Mutations in a nanobody directed at nucleoid-associated protein FOJ82_15295

The target was the bacterial nucleoid-associated protein FOJ82_15295, possibly a single domain of it. The site comprised a helical face running from T69 past R79, an adjoining acidic stretch that includes E60 and D66, and a glycine-rich turn at G38 and G39 beside L41. All structures and binding effects described here were predicted by computation, and none was measured in a laboratory.

Target sequence: MFEGLDMNALMEQAQKLQADMLKAQQEQAAKTFEGDAGGGLVKVTVSGSGELTDVQIKPEACDPDDTETLAALIIAAFRTAKEQADDAMKAGMPDMPQMPGMPGAPGGIGF

Starting binder, a nanobody of 113 residues: EVQLVESGGGVVQPGGSLRLSCVASRISVSRVIMAWYRQTPGNQRDWLATITAKGRLFYADSVKGRFTVSRDNAKNTVYLQMNSLRPEDTALYYCRDVTNDYWGQGTLVTVSS

This is the structural model for those sequences.
């Protein structure tokens, strides 16, 4: 009885952690993040899952004799937006409770 | 690892001028996009000016006509000439290798009477 109660409490905590993690992933995927480079010459939008969803380029950034500049501005804008998405994911992750007598880490084995 | 070192900051009266320098190592300033930014406490870094590998120049409207970016390839250095300085130009000024995403440590400019 006492051992069965401890196991039920551990299973409920694991189920809640899994549900909380799924909810956090869904909320994160619905977010968008913008990065820009060159004072707005290029703006990039990245989803919370890291997907590139939009690129806006001002005509001033377009020079057929200098495509390397445009490419580098796109990469720089993406890097900024991706960093914001990654930071938001870290902030939204649920805490992993420590369970007595069990090995544990976020998403750990040995349960 | 790329290293960028800014210098030339200081205290200057309104209407004055300063020239900032950014000395680069482990990259060639002529092969990357270099830019200048500035930051006031509690705010994000504001873009000011860009010089591309091919030497094209771009300026933020707030500094156009007052600031000039240039480079000296032999010294591997990018410059920001700042003229007609105003109190709102007071900030920590950074150079950046935009291509490789490296930042300098910044040099402080204070415009005060």
């Amino acid at each position: 009885m006492f051992e069965g109660l401890d196991m039920n409490a551990l299973m409920e905590q694991a189920q809640k952690l899994q549900a909380d993690m799924l909810k956090a992933q869904q909320e994160q995927a619905a977010k968008t993040f913008e990065g820009d480079a060159g004072g707005g010459l290029v703006k990039v939008t990245v989803s919370g899952s890291g997907e590139l969803t939009d690129v806006q380029i001002k005509p001033e950034a377009c020079d057929p004799d200098d495509t390397e500049t445009l490419a580098a501005l796109i990469i720089a804008a993406f890097r900024t937006a991706k960093e914001q998405a990654d930071d938001a994911m870290k902030a939204g992750m649920p805490d992993m409770p420590q369970m007595p007598g069990m090995p544990g880490a976020p998403g750990g084995i040995g349960f | 690892e790329v290293q960028l070192v800014e210098s030339g900051g200081g205290v200057v009266q309104p209407g004055g001028s300063l020239r900032l320098s950014c000395v680069a190592s482990r990259i060639s300033v002529s092969r990357v996009i270099m830019a200048w930014y500035r930051q006031t406490p509690g705010n994000q870094r504001d873009w000011l000016a860009t010089i591309t590998a091919k030497g094209r120049l771009f300026y933020a409207d707030s500094v156009k006509g007052r600031f000039t970016v240039s480079r000296d390839n032999a010294k591997n250095t990018v410059y920001l000439q700042m003229n007609s300085l105003r109190p709102e130009d007071t900030a920590l000024y950074y150079c950046r290798d935009v291509t490789n995403d490296y930042w300098g440590q910044g040099t402080l400019v204070t415009v005060s009477s």

Residues are numbered sequentially along each chain, without an antibody numbering scheme. All mutations were in the binder, and each variant was built on and compared with the running best, initially the starting design.

Variant 1. R31L in CDR1 and L57I in CDR2 replaced residues with no steady target contact. In CDR3, V98E replaced a valine grazing target A76 and R79, and T99D a threonine grazing A72 and R79. Together they weakened predicted binding. No reliable pose emerged, and the loss could not be assigned to any one mutation.

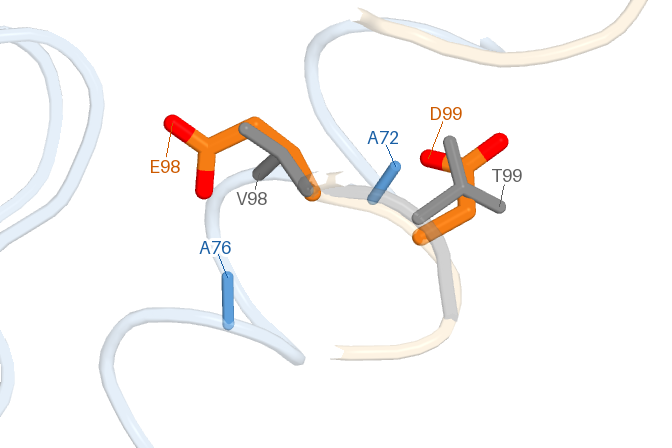
V98E and T99D near target A72 and A76, with the variant laid onto the earlier pose; in the close-ups, old side chains are gray, new ones orange and target residues blue. Each close-up shows one of several predicted models, with close polar atoms joined by dashes; a bond that most other predictions lack is treated as absent in the text.

Variant 2. T99L alone replaced the threonine lying lightly against target A72 and R79. The prediction made this a losing change. The complex was too uncertain to interpret, so contacts offered no explanation, but simply making this position more hydrophobic appeared insufficient.

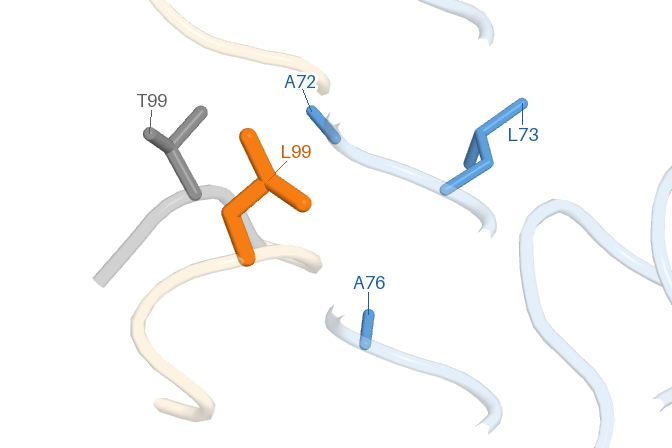
T99L with target A72, L73 and A76.

Variant 3. T52D altered a CDR2 threonine packed against target T69, and R96L a CDR3 arginine with no lasting contact. This binder was predicted to bind far more weakly than the running best and had no dependable pose. A carboxylate near target D66 may have been repelled, although the two mutations were not separated.

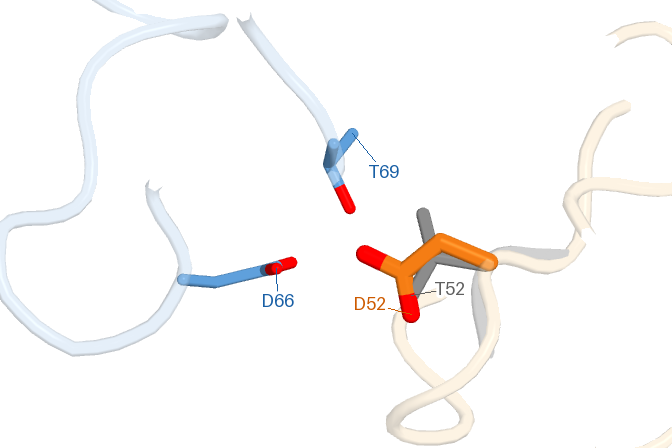
T52D near target D66 and T69, with the variant laid onto the earlier pose.

Variant 4. R56Y replaced the CDR2 arginine that hydrogen-bonded to the backbone of target E60. Taken alone, it was expected to bind much less tightly. Its placement was unresolved. Arginine's long reach and positively charged, hydrogen-donating tip probably suit the acidic cluster of E60, D63 and D66 in a way that tyrosine cannot.

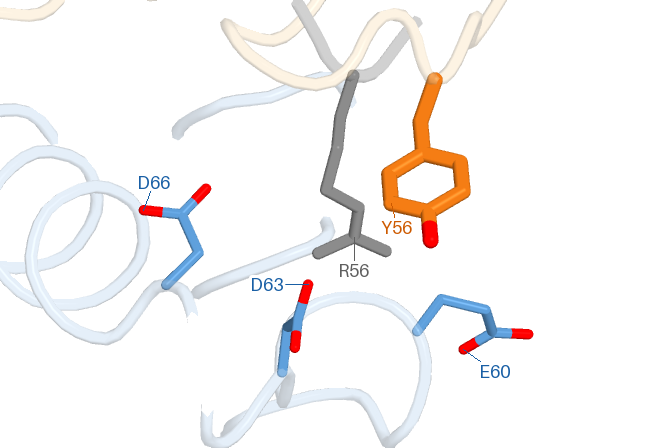
R56Y with target E60, D63 and D66.

Variant 5. F58G removed the CDR2 ring resting on target L41, while D101T replaced a CDR3 aspartate lying against target R79. Computed affinity fell sharply, and no convincing pose remained. Stripping the hydrophobic cover from L41 was a plausible cause, but D101T may have contributed.

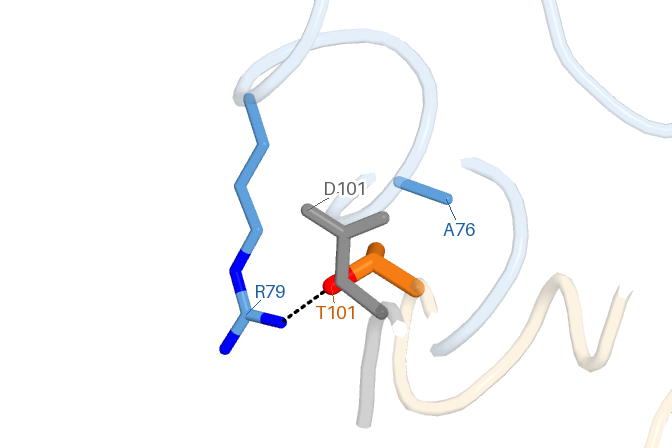
D101T with target A76 and R79.

Variant 6. K54N shortened a CDR2 lysine that packed against target D66 and hydrogen-bonded to the D65 backbone, and D101E lengthened the aspartate beside target R79. The model estimated that the pair greatly diminished binding. Without a trustworthy pose, neither mutation could be singled out.

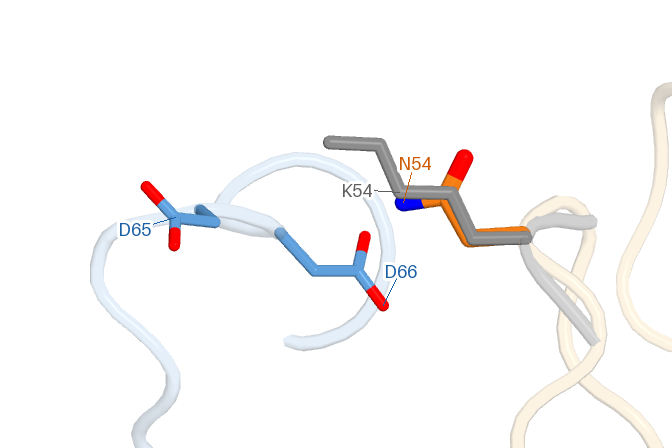
K54N near target D65 and D66, with the variant laid onto the earlier pose.

Variant 7. R96G removed a CDR3 side chain that had no steady contact with the target. It left predicted binding about as it was and was not retained. Glycine made no contact either. The arginine thus seemed dispensable, which pointed toward T52D in variant 3, although leucine at 96 was never tested alone.

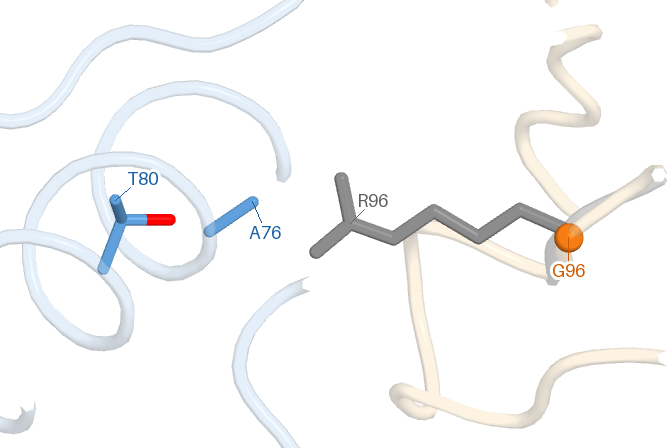
R96G with target A76 and T80.

Variant 8. D101Y replaced the aspartate next to target R79. The prediction rated it roughly neutral, and the starting design remained the running best. Tyrosine packed against target E83 and hydrogen-bonded to it, apparently exchanging one useful contact for another of similar worth.

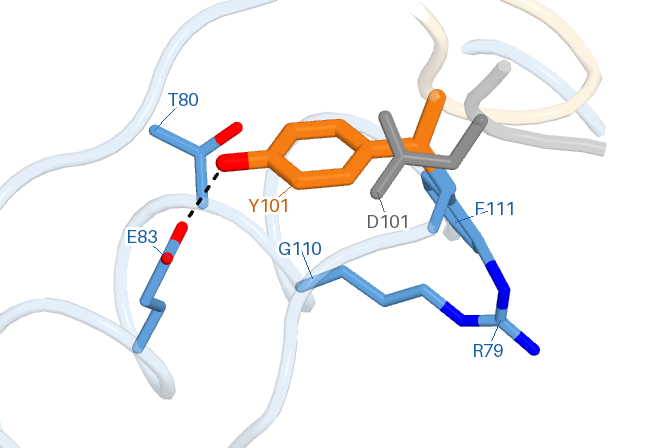
D101Y with target R79, T80, E83, G110 and F111.

Variant 9. I33H replaced a CDR1 isoleucine packed against target T69, and K54R replaced the lysine at target D65 and D66. This binder was modelled as far weaker than the running best, with no settled pose. Because K54R preserved the charge, the polar histidine against the helix was the likelier, though unproven, cause.

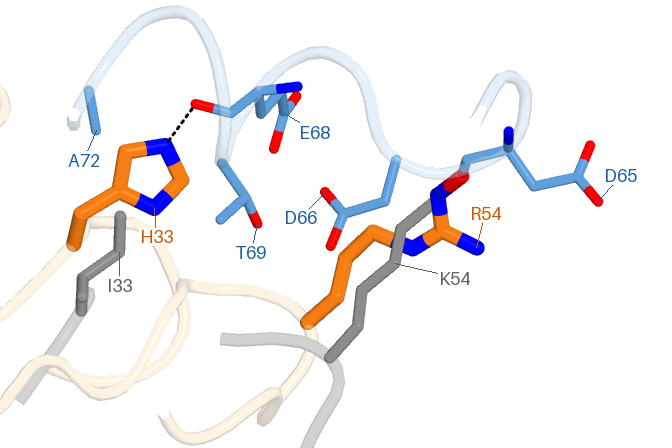
I33H and K54R with target D65, D66, E68, T69 and A72.

Variant 10. V98E replaced the valine grazing target A76 and R79, and D101N neutralized the aspartate beside R79. The variant was predicted to bind more tightly and became the running best, carrying both mutations forward. E98 hydrogen-bonded to the target G38 backbone, while N101 packed against and hydrogen-bonded to E83. Elsewhere, binder T50 met G38, I33 left T69, and K54 exchanged its D65 bond for a salt bridge to D66 and packing against E68. New polar anchors at both the turn and the helix may explain the gain, which neither mutation could claim alone.

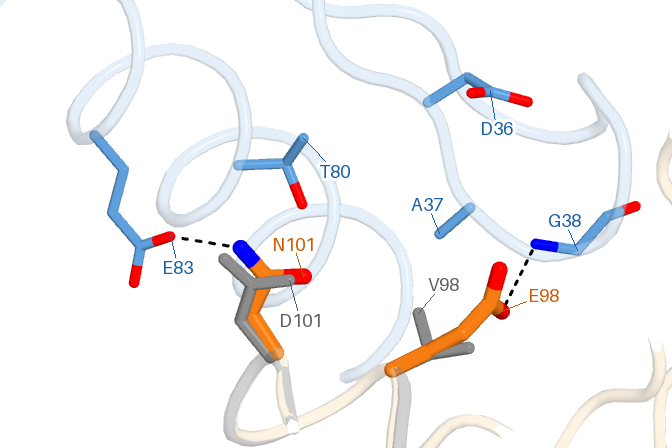
D101N and V98E near target D36, A37, G38, T80 and E83, with the old binder laid onto the new pose.

Variant 11. R56H replaced the arginine that now both bonded to the target E60 backbone and formed a salt bridge with D66. N101Q lengthened the amide at target E83. Predicted affinity dropped steeply, and the binder could not be placed with confidence. The shorter, largely uncharged histidine probably failed to replace arginine, echoing variant 4, though N101Q may also have mattered.

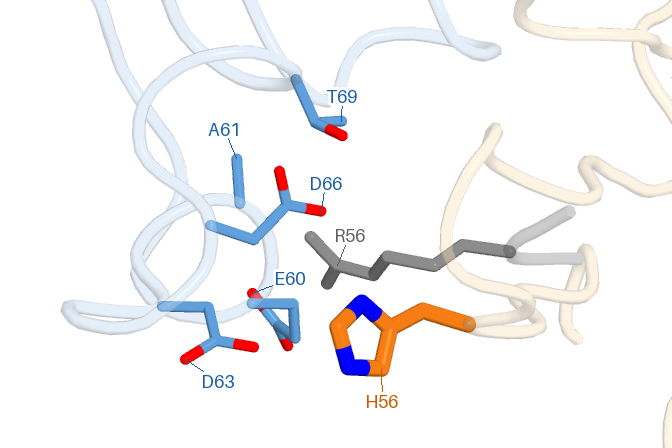
R56H with target E60, A61, D63, D66 and T69.

Variant 12. F58Y added a hydroxyl to the ring packed against target L41. The model estimated that this diminished binding. Tyrosine kept the L41 contact and binder R56 gained a salt bridge to target D63, but binder N100 lost its hydrogen bond to target R79. The hydroxyl may have nudged the binder into a poorer fit.

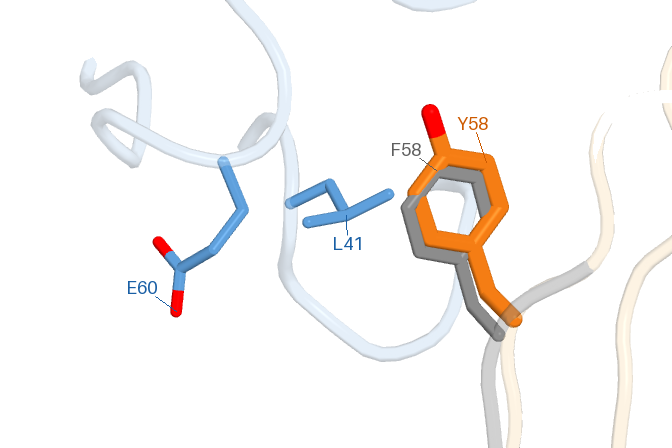
F58Y with target L41 and E60.

Variant 13. S28D, V29I and R31L changed CDR1 residues without steady target contacts, and K54R replaced the lysine salt-bridged to target D66 and E68. Predicted binding was essentially unchanged, and none was kept. The CDR1 positions stayed out of contact and R54 preserved both salt bridges, although binder R56 lost its E60 bond and N101 its packing on E83. Arginine seemed an adequate substitute at 54, adding to the suspicion of I33H in variant 9.

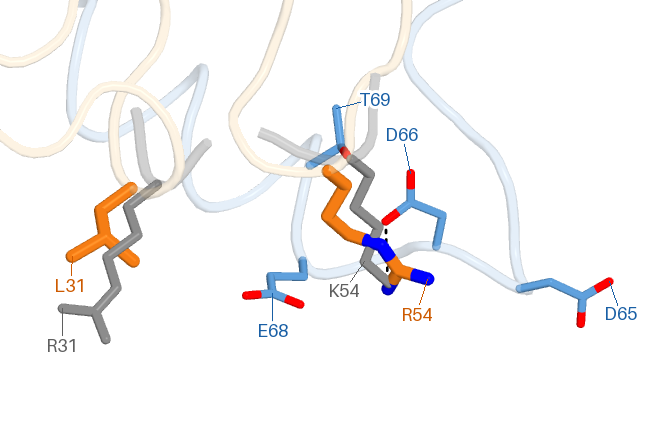
K54R and R31L with target D65, D66, E68 and T69.

Variant 14. K54N alone replaced the lysine that packed against and formed salt bridges with target D66 and E68. It was a predicted winner and entered the running best. N54 hydrogen-bonded to target D66 and T69. Binder E98 gained packing against target A37, while T52 lost it against T69 and N101 against E83. A short amide spanning two partners may fit better than a flexible charged chain. The loss in variant 6 therefore probably reflected D101E or the earlier sequence background.

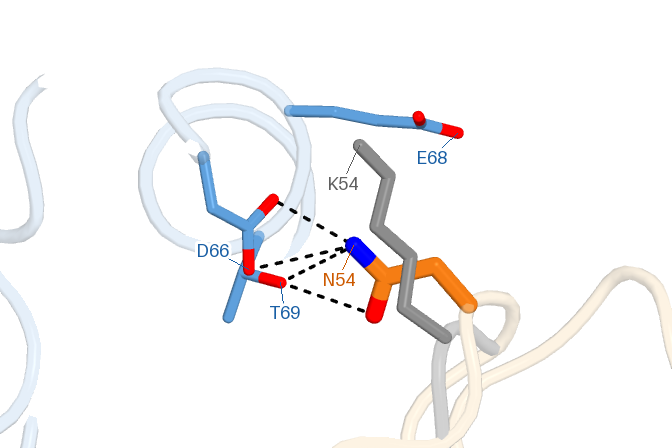
K54N with target D66, E68 and T69.

Variant 15. F58Y was tested again, now alongside N54, at the ring covering target L41. This binder was predicted to bind more weakly than the running best. The L41 contact persisted and binder T52 regained target T69, so the contacts did not explain the loss. Two such results suggested that this spot prefers a ring without a hydroxyl.

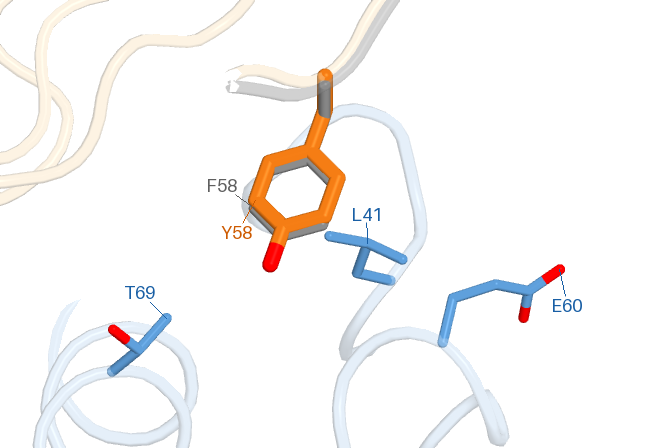
F58Y with target L41, E60 and T69.

Variant 16. I33F enlarged a residue now packed against target A72 and L73, and T50F enlarged a CDR2 residue against G38. R56K replaced the arginine engaging E60, D63 and D66, while N101G removed the amide bonded to E83. The variant was expected to bind far less tightly and yielded no credible pose. Crowding by the new rings and lost hydrogen bonds were both possible causes.

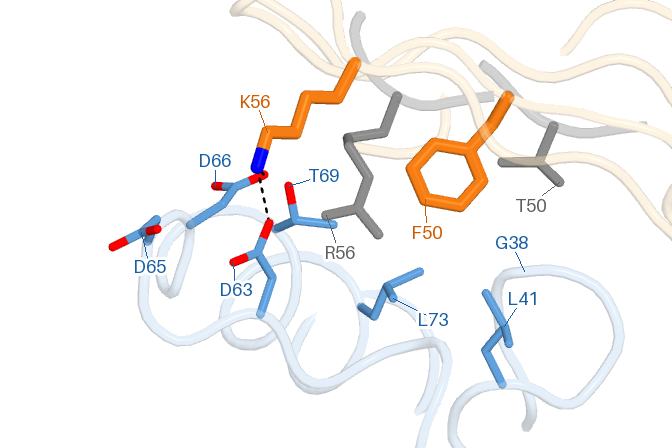
R56K and T50F with target G38, L41, D63, D65, D66, T69 and L73.

Variant 17. R31L and L57I changed residues lacking steady contacts, I33L reshaped the side chain against target A72 and L73, and T99W replaced a threonine whose backbone hydrogen-bonded to target R79. Computed affinity rose, and all four passed into the running best. W99 kept the backbone bond and packed against A72, I75, A76 and R79. L33 retained its partners, L31 and I57 made no steady contact, and E98 lost its packing on A37. The broad indole covering the helix's nonpolar face was the likeliest source of the gain, although it was not tested alone.

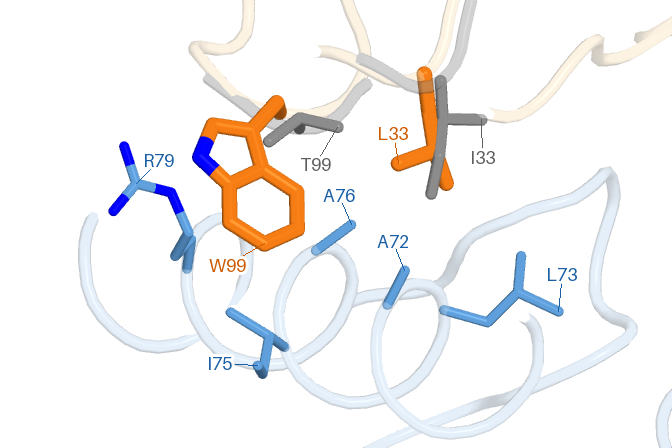
T99W and I33L with target A72, L73, I75, A76 and R79.

Variant 18. L33I changed the leucine against target A72 and L73, and N54K the amide bonded to D66 and T69. E98I replaced the glutamate bonded to G38, and W99D the indole lying along the helix. The model estimated that binding was greatly diminished. I33 shifted to T69 and L73, K54 returned to D65 and D66, I98 made only glancing contacts, and D99 kept just the backbone bond to R79. Binder T52 regained T69, but T50 lost G38, F58 lost T69 and N100 lost its R79 bond. Giving up polar anchors and helix packing together probably accounted for the drop.

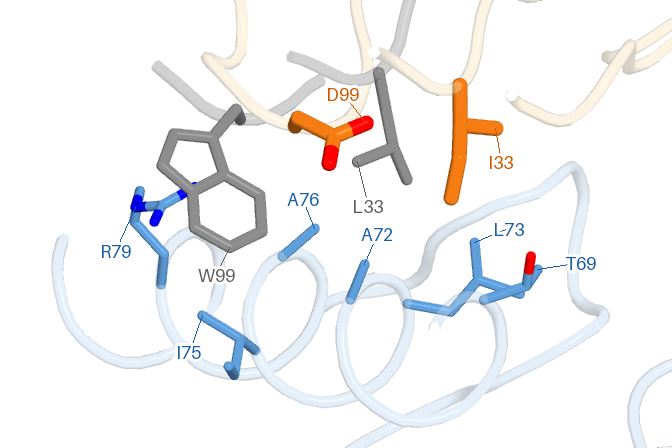
W99D and L33I with target T69, A72, L73, I75, A76 and R79.

Variant 19. N54I replaced the asparagine hydrogen-bonded to target D66 and T69, and N100L the CDR3 asparagine hydrogen-bonded to R79. The pair strongly weakened predicted binding. I54 only brushed D66, E68 and T69, L100 scarcely reached R79, and binder W99 lost its packing on A76. Aliphatic side chains presumably left these polar groups without partners, though each mutation's share was unknown.

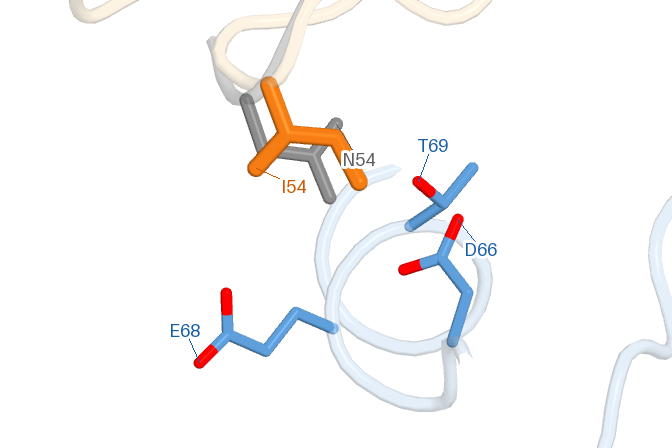
N54I with target D66, E68 and T69.

The best design overall was variant 17, which carried R31L, I33L, K54N, L57I, V98E, T99W and D101N. It was predicted to bind far better than the starting design, with moderate confidence in its modelled interface.

Final binder: EVQLVESGGGVVQPGGSLRLSCVASRISVSLVLMAWYRQTPGNQRDWLATITANGRIFYADSVKGRFTVSRDNAKNTVYLQMNSLRPEDTALYYCRDEWNNYWGQGTLVTVSS

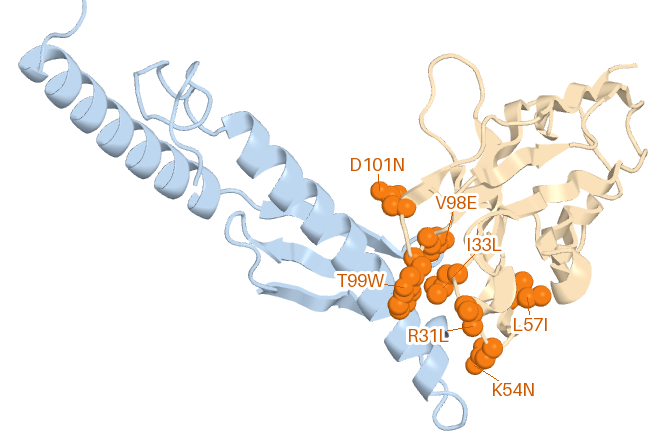
The final complex, with the target in pale blue, the binder in pale orange and side chains that differ from the start as orange spheres.

The predictions favored a binder that combined nonpolar packing with well-placed hydrogen bonds. On the target helix, they favored a broad aromatic at binder position 99 over A72, I75, A76 and R79, with an aliphatic residue at 33 against A72 and L73. Asparagines at 100 and 101 supplied hydrogen bonds to target R79 and E83. At the target's glycine-rich turn, binder framework residue W47 and the small T50 provided packing, E98 bonded to the G38 backbone, and F58 covered L41. The target's acidic stretch was best met by arginine at binder position 56, reaching E60, D63 and D66, and by asparagine at 54, which outperformed lysine despite lacking its charge.

The clearest changes to avoid, each predicted to weaken binding by itself, were tyrosine at 56 or 58 and leucine at 99. Less certainly, because they came with other mutations, the predictions disfavored any other replacement of R56, aspartate at 52 or 99, rings at 33 or 50, glycine at 58, and aliphatic residues in place of the hydrogen-bonding side chains at 54, 98 and 100.